Biochemist: The target is a bacterial addiction module antidote protein of the HigA family.

Target sequence: MHKPSHPGAILREDVLKPLDMTVTEFAKKLKISRQVLSGILNEKIGISPTMALKLAKALDTSAGSWLNMQIAYDLWQAKQTVNVDDVEVINKIKAA

Starting antibody Fv, numbered sequentially along each chain: VH: QVQLQESGPGLVKPSETLSLTCTVSGFSLRGYALHWVRQAPGKGLEWLGVIYSSGSTKYNTPFTSRLTISVDTSKNQFSLKLSSVTAADTAVYYCARLYIFRLPHWGQGTLVTVSS VL: EIVLTQSPDFQSVTPKEKVTITCRASQSVYDFLHWYQQKPDQSPKLLIKHANRLESGIPSRFSGSGSGTDFTLTINSLEAEDAATYYCQQSRGSPLTFGQGTKLEIK

The two are predicted to dock like this:
């Protein structure tokens, strides 16, 4: 299973770098704090629905793509540490 | 109005270096990425690499040992050099400007033939 | 590397028909998939950005759909000038990659 990219990696490599835009400039354009944006770019903070809407407007993308990217990353990360062996299947019928 | 135009020699001998220039106008030299893409006769598009306004480059893996992309901002010119060419490097070479994930601006393309 | 596989490689079509071209990605590209048209001896021209968003100046007979790994370019009521080769391109990952192309010819 491939590790999915965090949205922050896409923003660093495919938005900021090609635009030669600083974190401070991008944060101003998105109307968010530099600290929040830096957290996303360093993959410490995920993309909220509000952030997805701002990115979609600013970058002319869909908002759903950012959220789907975040969800894929979060699920992959959870699979590395979460154990569900003690969770029982509801209505499972065992063969003999 | 964004304009890109490739130029360079149309014929290059095997084992030599292919050298192309892309002259640009109509947009700020701040905050852009300039891509090189080629197309062998009768074949599809092949991405070669990119240079950012910072001077950073990325190259497609098969070309990392042979390809150099550079920029002269005082002349609004980008350069591509591909060393040790063979007939397989015969192609139309395009420069294209990335605008946030997409390539809406392309040059006319220039055919380079590698002939022994 | 994200591989894009187009289908068909070639299609002979009649004017006014509906044409469908597909692009399949080897891994999810979300909606970071774009379509280009290339006529003989011309550079590629951007048609559809982000799977389904029509680029300015492109006729409304062109449309796109899909997300994730499966994408479709549709031409409703084909016109003679639509004879060209069509490419999908992904921008979710580096390197940028293109599909191998789909050539449309008019009968």
């Amino acid at each position: 299973m491939h590790k999915p990219s965090h949205p922050g990696a896409i923003l660093r490599e495919d938005v900021l770098k090609p635009l030669d835009m600083t974190v401070t400039e991008f944060a101003k354009k998105l109307k968010i704090s530099r600290q929040v944006l830096s957290g996303i770019l360093n993959e410490k903070i995920g993309i909220s629905p509000t952030m997805a809407l701002k990115l979609a407007k600013a970058l002319d993308t869909s908002a759903g793509s950012w959220l789907n990217m975040q969800i894929a990353y979060d699920l992959w990360q959870a699979k590395q540490t979460v154990n569900v062996d003690d969770v029982e299947v509801i209505n499972k019928i065992k063969a003999a | 109005q964004v304009q890109l135009q490739e130029s360079g020699p149309g014929l290059v001998k095997p084992s030599e270096t292919l050298s192309l220039t892309c002259t640009v106008s109509g947009f700020s030299l701040r905050g852009y990425a300039l891509h090189w893409v080629r197309q062998a006769p009768g074949k599809g598009l092949e991405w070669l690499g990119v240079i950012y306004s910072s001077g950073s480059t990325k190259y497609n893996t098969p070309f990392t040992s042979r390809l150099t992309i550079s920029v002269d901002t005082s002349k609004n010119q980008f350069s591509l050099k591909l060393s040790s060419v063979t007939a397989a490097d015969t192609a139309v070479y395009y420069c294209a400007r990335l605008y946030i994930f997409r390539l809406p601006h392309w040059g006319q393309g220039t055919l380079v033939t590698v002939s022994s | 590397e994200i591989v894009l596989t187009q289908s068909p490689d070639f299609q002979s079509v009649t004017p006014k028909e509906k044409v469908t071209i597909t692009c399949r990605a080897s891994q999810s590209v979300y909606d970071f998939l774009h379509w280009y048209q290339q006529k003989p001896d011309q550079s590629p021209k951007l048609l559809i950005k982000h799977a389904n968003r029509l680029e300015s100046g492109i006729p409304s007979r062109f449309s796109g759909s899909g997300s994730g790994t499966d994408f479709t370019l549709t031409i409703n009521s084909l016109e003679a000038e639509d004879a060209a080769t069509y490419y999908c391109q992904q921008s979710r990952g580096s390197p940028l990659t293109f599909g191998q192309g789909t050539k449309l010819e008019i009968k």

All structures and binding effects discussed here are computed, not measured.

What does light R92→Y do?

Structural biologist: It is predicted to strengthen binding. In CDR-L3, arginine only grazes target S5, I10 and D14, whereas tyrosine rests against I10 and M69 and hydrogen-bonds to the S5 backbone. The ring plausibly suits that nonpolar patch, though heavy-chain contacts also shift, so the gain may not be purely local. The mutation is kept.

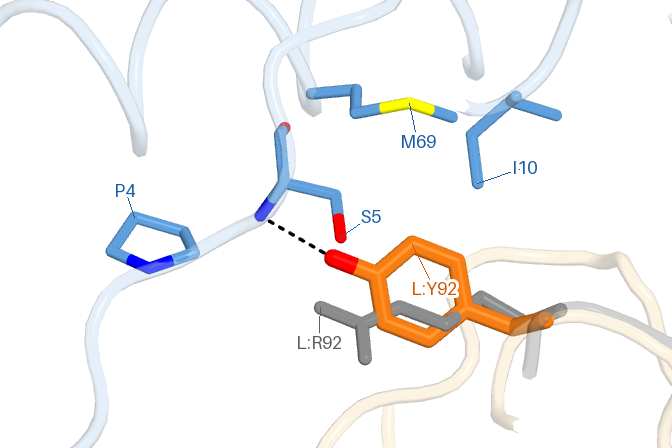
Light R92→Y, with the old side chain gray, the new one orange, and target P4, S5, I10 and M69 blue. These views use one predicted model apiece and draw its polar contacts as dashes; the text follows the consensus of the predictions, so the two can differ.

Biochemist: And heavy L98→R/I100→L?

Structural biologist: Predicted affinity is higher, and both CDR-H3 mutations carry forward. Leucine at 98 hardly reaches target P18, while arginine forms a salt bridge with target D14 and hydrogen-bonds to its backbone. At 100, leucine keeps isoleucine's contact with target L59 but loses L19. Either charge pairing or a better-shaped hydrophobic side chain could help; this mutant cannot separate them.

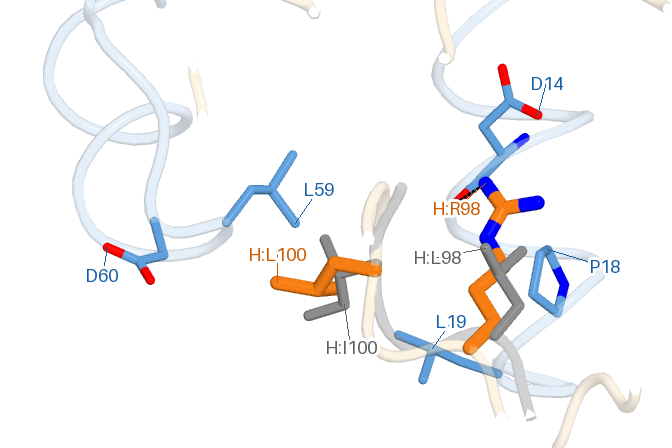
Heavy L98→R/I100→L beside target D14, P18, L19 and L59.

Biochemist: What about heavy R98→N/L100→F?

Structural biologist: That pair is predicted to weaken binding relative to the best design so far. Asparagine loses the interactions with target D14. Phenylalanine reaches target V15 and L19 as well as L59, but a broader contact need not be a better fit. Neither is kept.

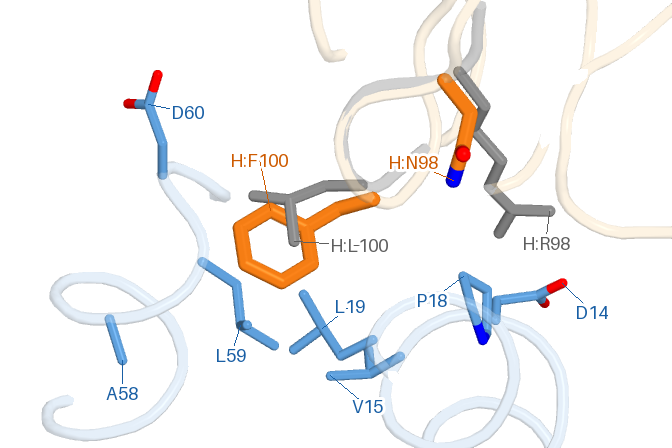
Heavy R98→N/L100→F near target D14, V15, L19 and L59.

Biochemist: How does light D31→A/H50→L fare?

Structural biologist: It is predicted to impair binding. Alanine in CDR-L1 cannot make aspartate's hydrogen bonds to target S62 and S65, while leucine in CDR-L2 still meets target T61, as histidine does. Salt bridges from heavy R102 and light K49 to target D60 also disappear. Losing these polar contacts is a likely cost.

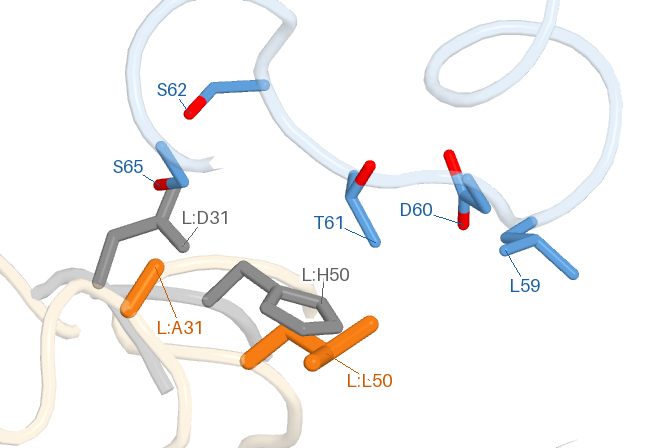
Light D31→A/H50→L with target D60, T61, S62 and S65.

Biochemist: What happens with heavy R98→L/R102→P?

Structural biologist: Predicted affinity is far lower. Both arginines pair with target acids, heavy R98 with D14 and heavy R102 with D60, and hydrogen-bond to their backbones. Neither replacement holds a lasting contact. Proline also restricts the backbone and might distort CDR-H3, although its effect is not isolated.

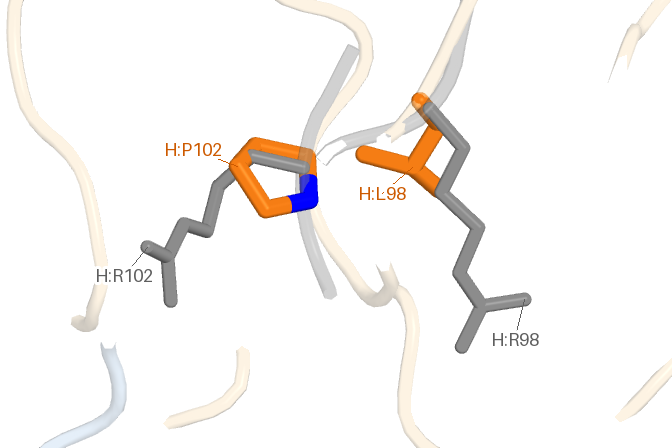
Heavy R98→L/R102→P, with the old binder laid onto the new pose and no target residue near enough to draw.

Biochemist: And heavy S53→P/light Y92→R?

Structural biologist: Predicted affinity is about the same. Serine in CDR-H2 only skims target D20, while proline settles against P18 and D20. Arginine at light 92 gives up the close fit against target I10 and M69. A gain may offset a loss, and the best design so far stays as it is.

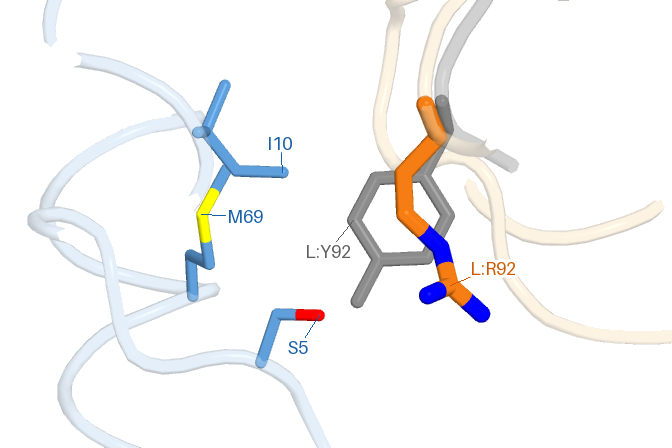
Light Y92→R beside target S5, I10 and M69.

Biochemist: What does heavy L34→I change?

Structural biologist: Predicted binding is essentially unchanged. Neither side chain at this CDR-H1 position consistently meets the target, and the antibody appears to accommodate either hydrophobic shape.

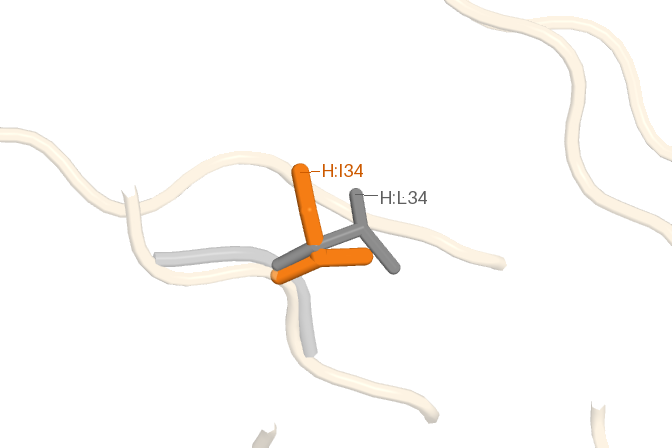
Heavy L34→I, with no target residue close enough to show.

Biochemist: And its neighbours, heavy G31→I/Y32→E?

Structural biologist: They leave predicted affinity roughly level. Isoleucine loses glycine's faint contacts with target P18, L19 and D20. Glutamate lies against P18 and L19 but lacks tyrosine's backbone-to-backbone hydrogen bond with P18. This part of CDR-H1 seems to tolerate quite different chemistry.

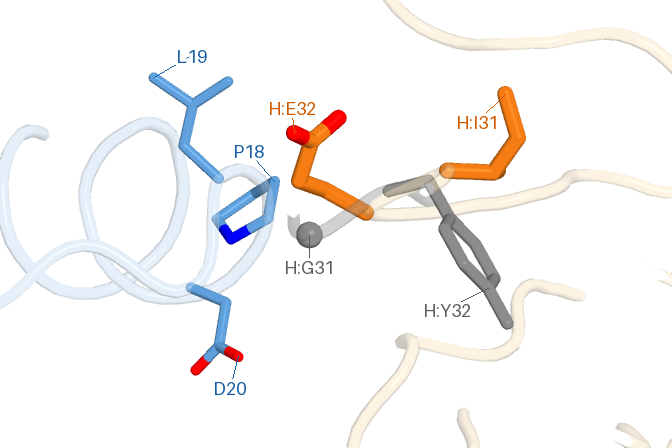
Heavy G31→I/Y32→E near target P18, L19 and D20.

Biochemist: What about heavy K58→S/R98→L?

Structural biologist: Little change in binding is predicted. Serine in CDR-H2 removes lysine's salt bridge to target E13, but also its proximity to the like-charged K17. Leucine exchanges the interactions with target D14 for contact with P18, and heavy Y99 gains contact with target L19. The D14 bridge thus looks dispensable, hinting that heavy I100→L contributes to the earlier gain.

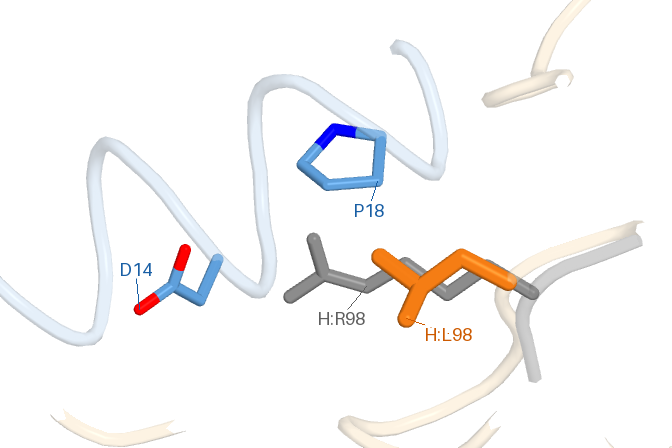
Heavy R98→L with target D14 and P18.

Biochemist: How does heavy L100→N/light Y30→I compare?

Structural biologist: This mutant is predicted to diminish binding. Asparagine still touches target L59, but sets a polar amide against a hydrophobic side chain. In CDR-L1, isoleucine retains target N68 and M69 and adds S65, yet lacks tyrosine's broad ring, and nearby light F32 loses contact with target W66. Either mutation could spoil the hydrophobic fit.

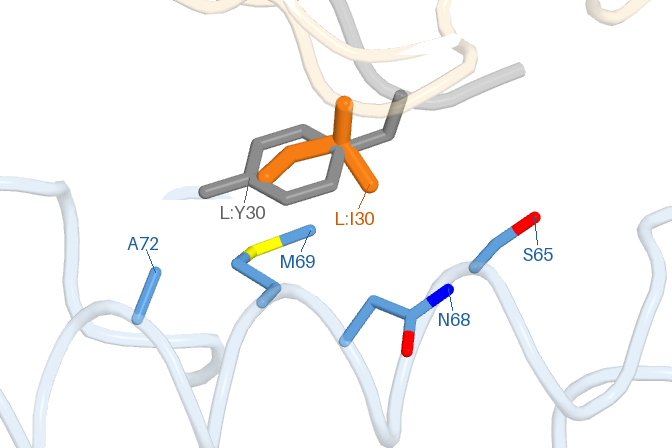
Light Y30→I beside target S65, N68, M69 and A72.

Biochemist: And heavy Y32→N/R98→L?

Structural biologist: Predicted affinity holds about steady. Asparagine preserves the hydrogen bond to target P18, which runs between backbones and needs no ring. Leucine loses target D14 and only brushes P18, again suggesting that heavy 98 need not be charged. Neither mutation is adopted here.

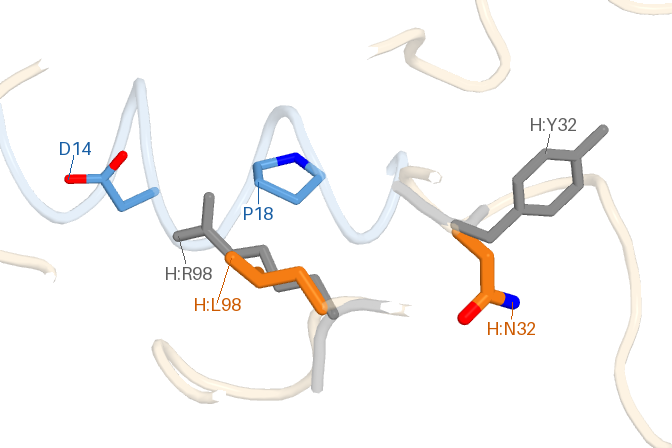
Heavy Y32→N/R98→L near target D14 and P18.

Biochemist: What comes of heavy S53→R/light Y92→V?

Structural biologist: No clear shift in binding is predicted. Arginine, like serine, scarcely reaches target D20, so the opposite charges form no salt bridge. The smaller valine keeps only faint contact with target I10 and M69. The contacts don't explain why that costs so little, and they caution against treating light Y92 as essential.

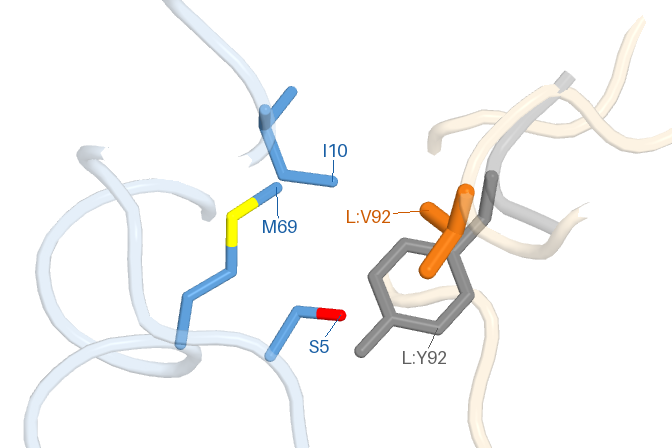
Light Y92→V with target S5, I10 and M69.

Biochemist: What about light D31→N alone?

Structural biologist: It is predicted to weaken binding. Asparagine keeps the hydrogen bonds to target S62 and S65 and adds one from its backbone to S65, while heavy R98 loses its bond to the target D14 backbone. The local contacts don't account for the decline. Since the alanine-containing mutant also suffers, aspartate's negative charge may matter.

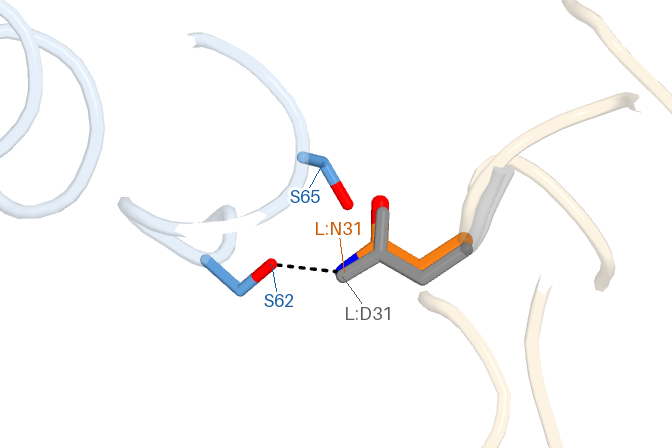
Light D31→N beside target S62 and S65.

Biochemist: And heavy R98→Q by itself?

Structural biologist: Predicted affinity is similar. Glutamine leans on target P18 instead of pairing with D14, so arginine can be replaced at little apparent cost. That points toward heavy L100→F and R102→P as the likelier causes of the losses in their respective pairs.

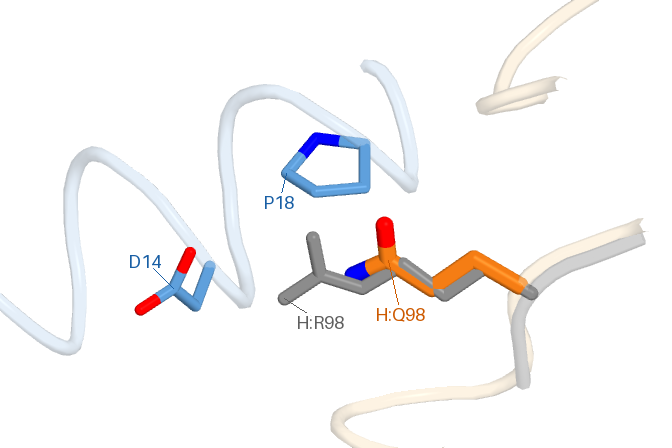
Heavy R98→Q near target D14 and P18.

Biochemist: What does heavy K58→S do on its own?

Structural biologist: It has no appreciable effect on predicted binding. Serine makes no stable target contact, so both the attraction to target E13 and the likely repulsion from K17 vanish. The two may roughly cancel.

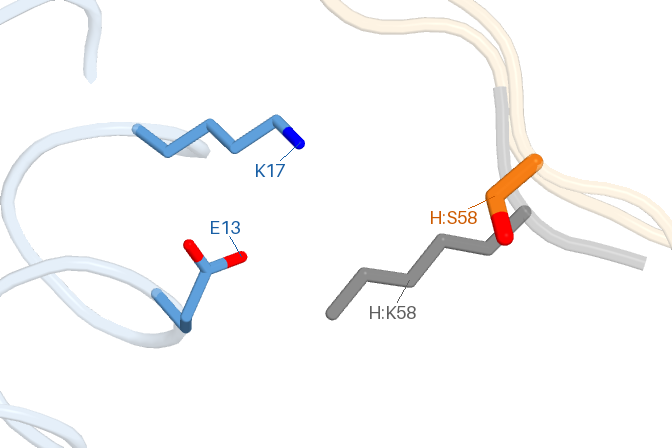
Heavy K58→S with target E13 and K17.

Biochemist: How about heavy Y32→N/light Y30→F?

Structural biologist: The pair is predicted to boost binding and becomes the best design so far. Phenylalanine keeps target N68 and M69 and also reaches A72; a ring without the hydroxyl may suit that helix face better. Asparagine loses the backbone bond to target P18. Elsewhere, light Y92 regains a hydrogen bond to target S5 that comes and goes between mutants, and light D31 loses its bond to target S65. Heavy Y32→N appears in an earlier neutral pair, so light F30 is the likelier contributor, but it is not isolated.

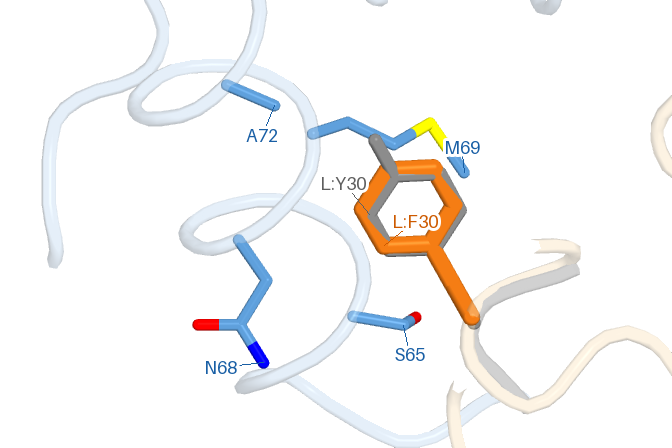
Light Y30→F beside target S65, N68, M69 and A72.

Biochemist: And heavy G31→L/Y52→W?

Structural biologist: Predicted affinity is lower. Leucine remains marginal near target P18 and L19, and tryptophan in CDR-H2 covers K17 and P18 as tyrosine does. However, heavy K58 loses its bridge to target E13, and heavy R98 loses its hold on target P18 and the D14 backbone. Added bulk may displace these neighbours. Isoleucine is tolerated at heavy 31 in another pair, which casts suspicion on the tryptophan.

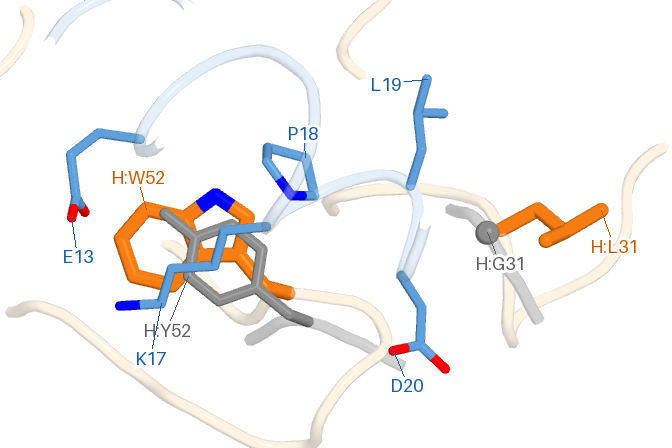
Heavy G31→L/Y52→W near target E13, K17, P18, L19 and D20.

Biochemist: Which design is best overall?

Structural biologist: The one carrying heavy Y32→N/L98→R/I100→L and light Y30→F/R92→Y. Its predicted affinity is far higher than the starting design's, and its interface is modelled with confidence.

Its sequence is: VH: QVQLQESGPGLVKPSETLSLTCTVSGFSLRGNALHWVRQAPGKGLEWLGVIYSSGSTKYNTPFTSRLTISVDTSKNQFSLKLSSVTAADTAVYYCARRYLFRLPHWGQGTLVTVSS VL: EIVLTQSPDFQSVTPKEKVTITCRASQSVFDFLHWYQQKPDQSPKLLIKHANRLESGIPSRFSGSGSGTDFTLTINSLEAEDAATYYCQQSYGSPLTFGQGTKLEIK

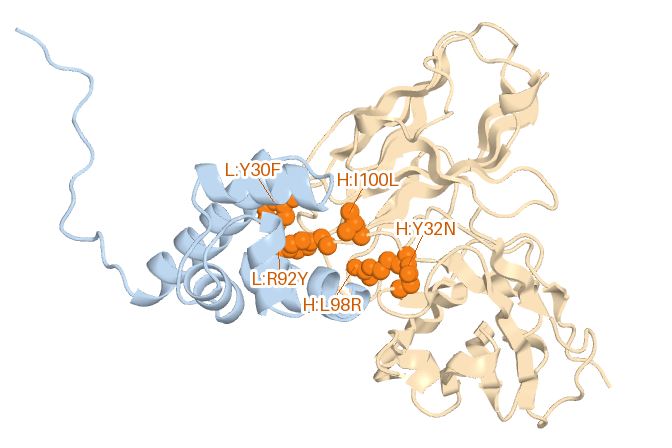
The whole final complex, with the target pale blue, the binder pale orange, and side chains that differ from the start as orange spheres.

Biochemist: So what does this target want from a binder?

Structural biologist: The predictions favor a hydrophobic centre with well-placed polar partners around it. Heavy F101, never varied, lies against target I10, V15, L59 and W66, with leucine at heavy 100 also meeting L59. The rings of light F30, F32 and Y92 gather around target M69, though light 92 accepts other residues in some combinations.

Target D60 draws positive partners in heavy R102, light K49 and light R53, while aspartate is favored at light 31 beside target S62. Not every salt bridge counts equally: those from heavy 58 and 98 can go with little predicted change in binding.

The changes to avoid are removing the charge at light 31 and, on the evidence of paired mutations, proline at heavy 102, a polar or bulky aromatic residue at heavy 100, isoleucine at light 30, and tryptophan at heavy 52.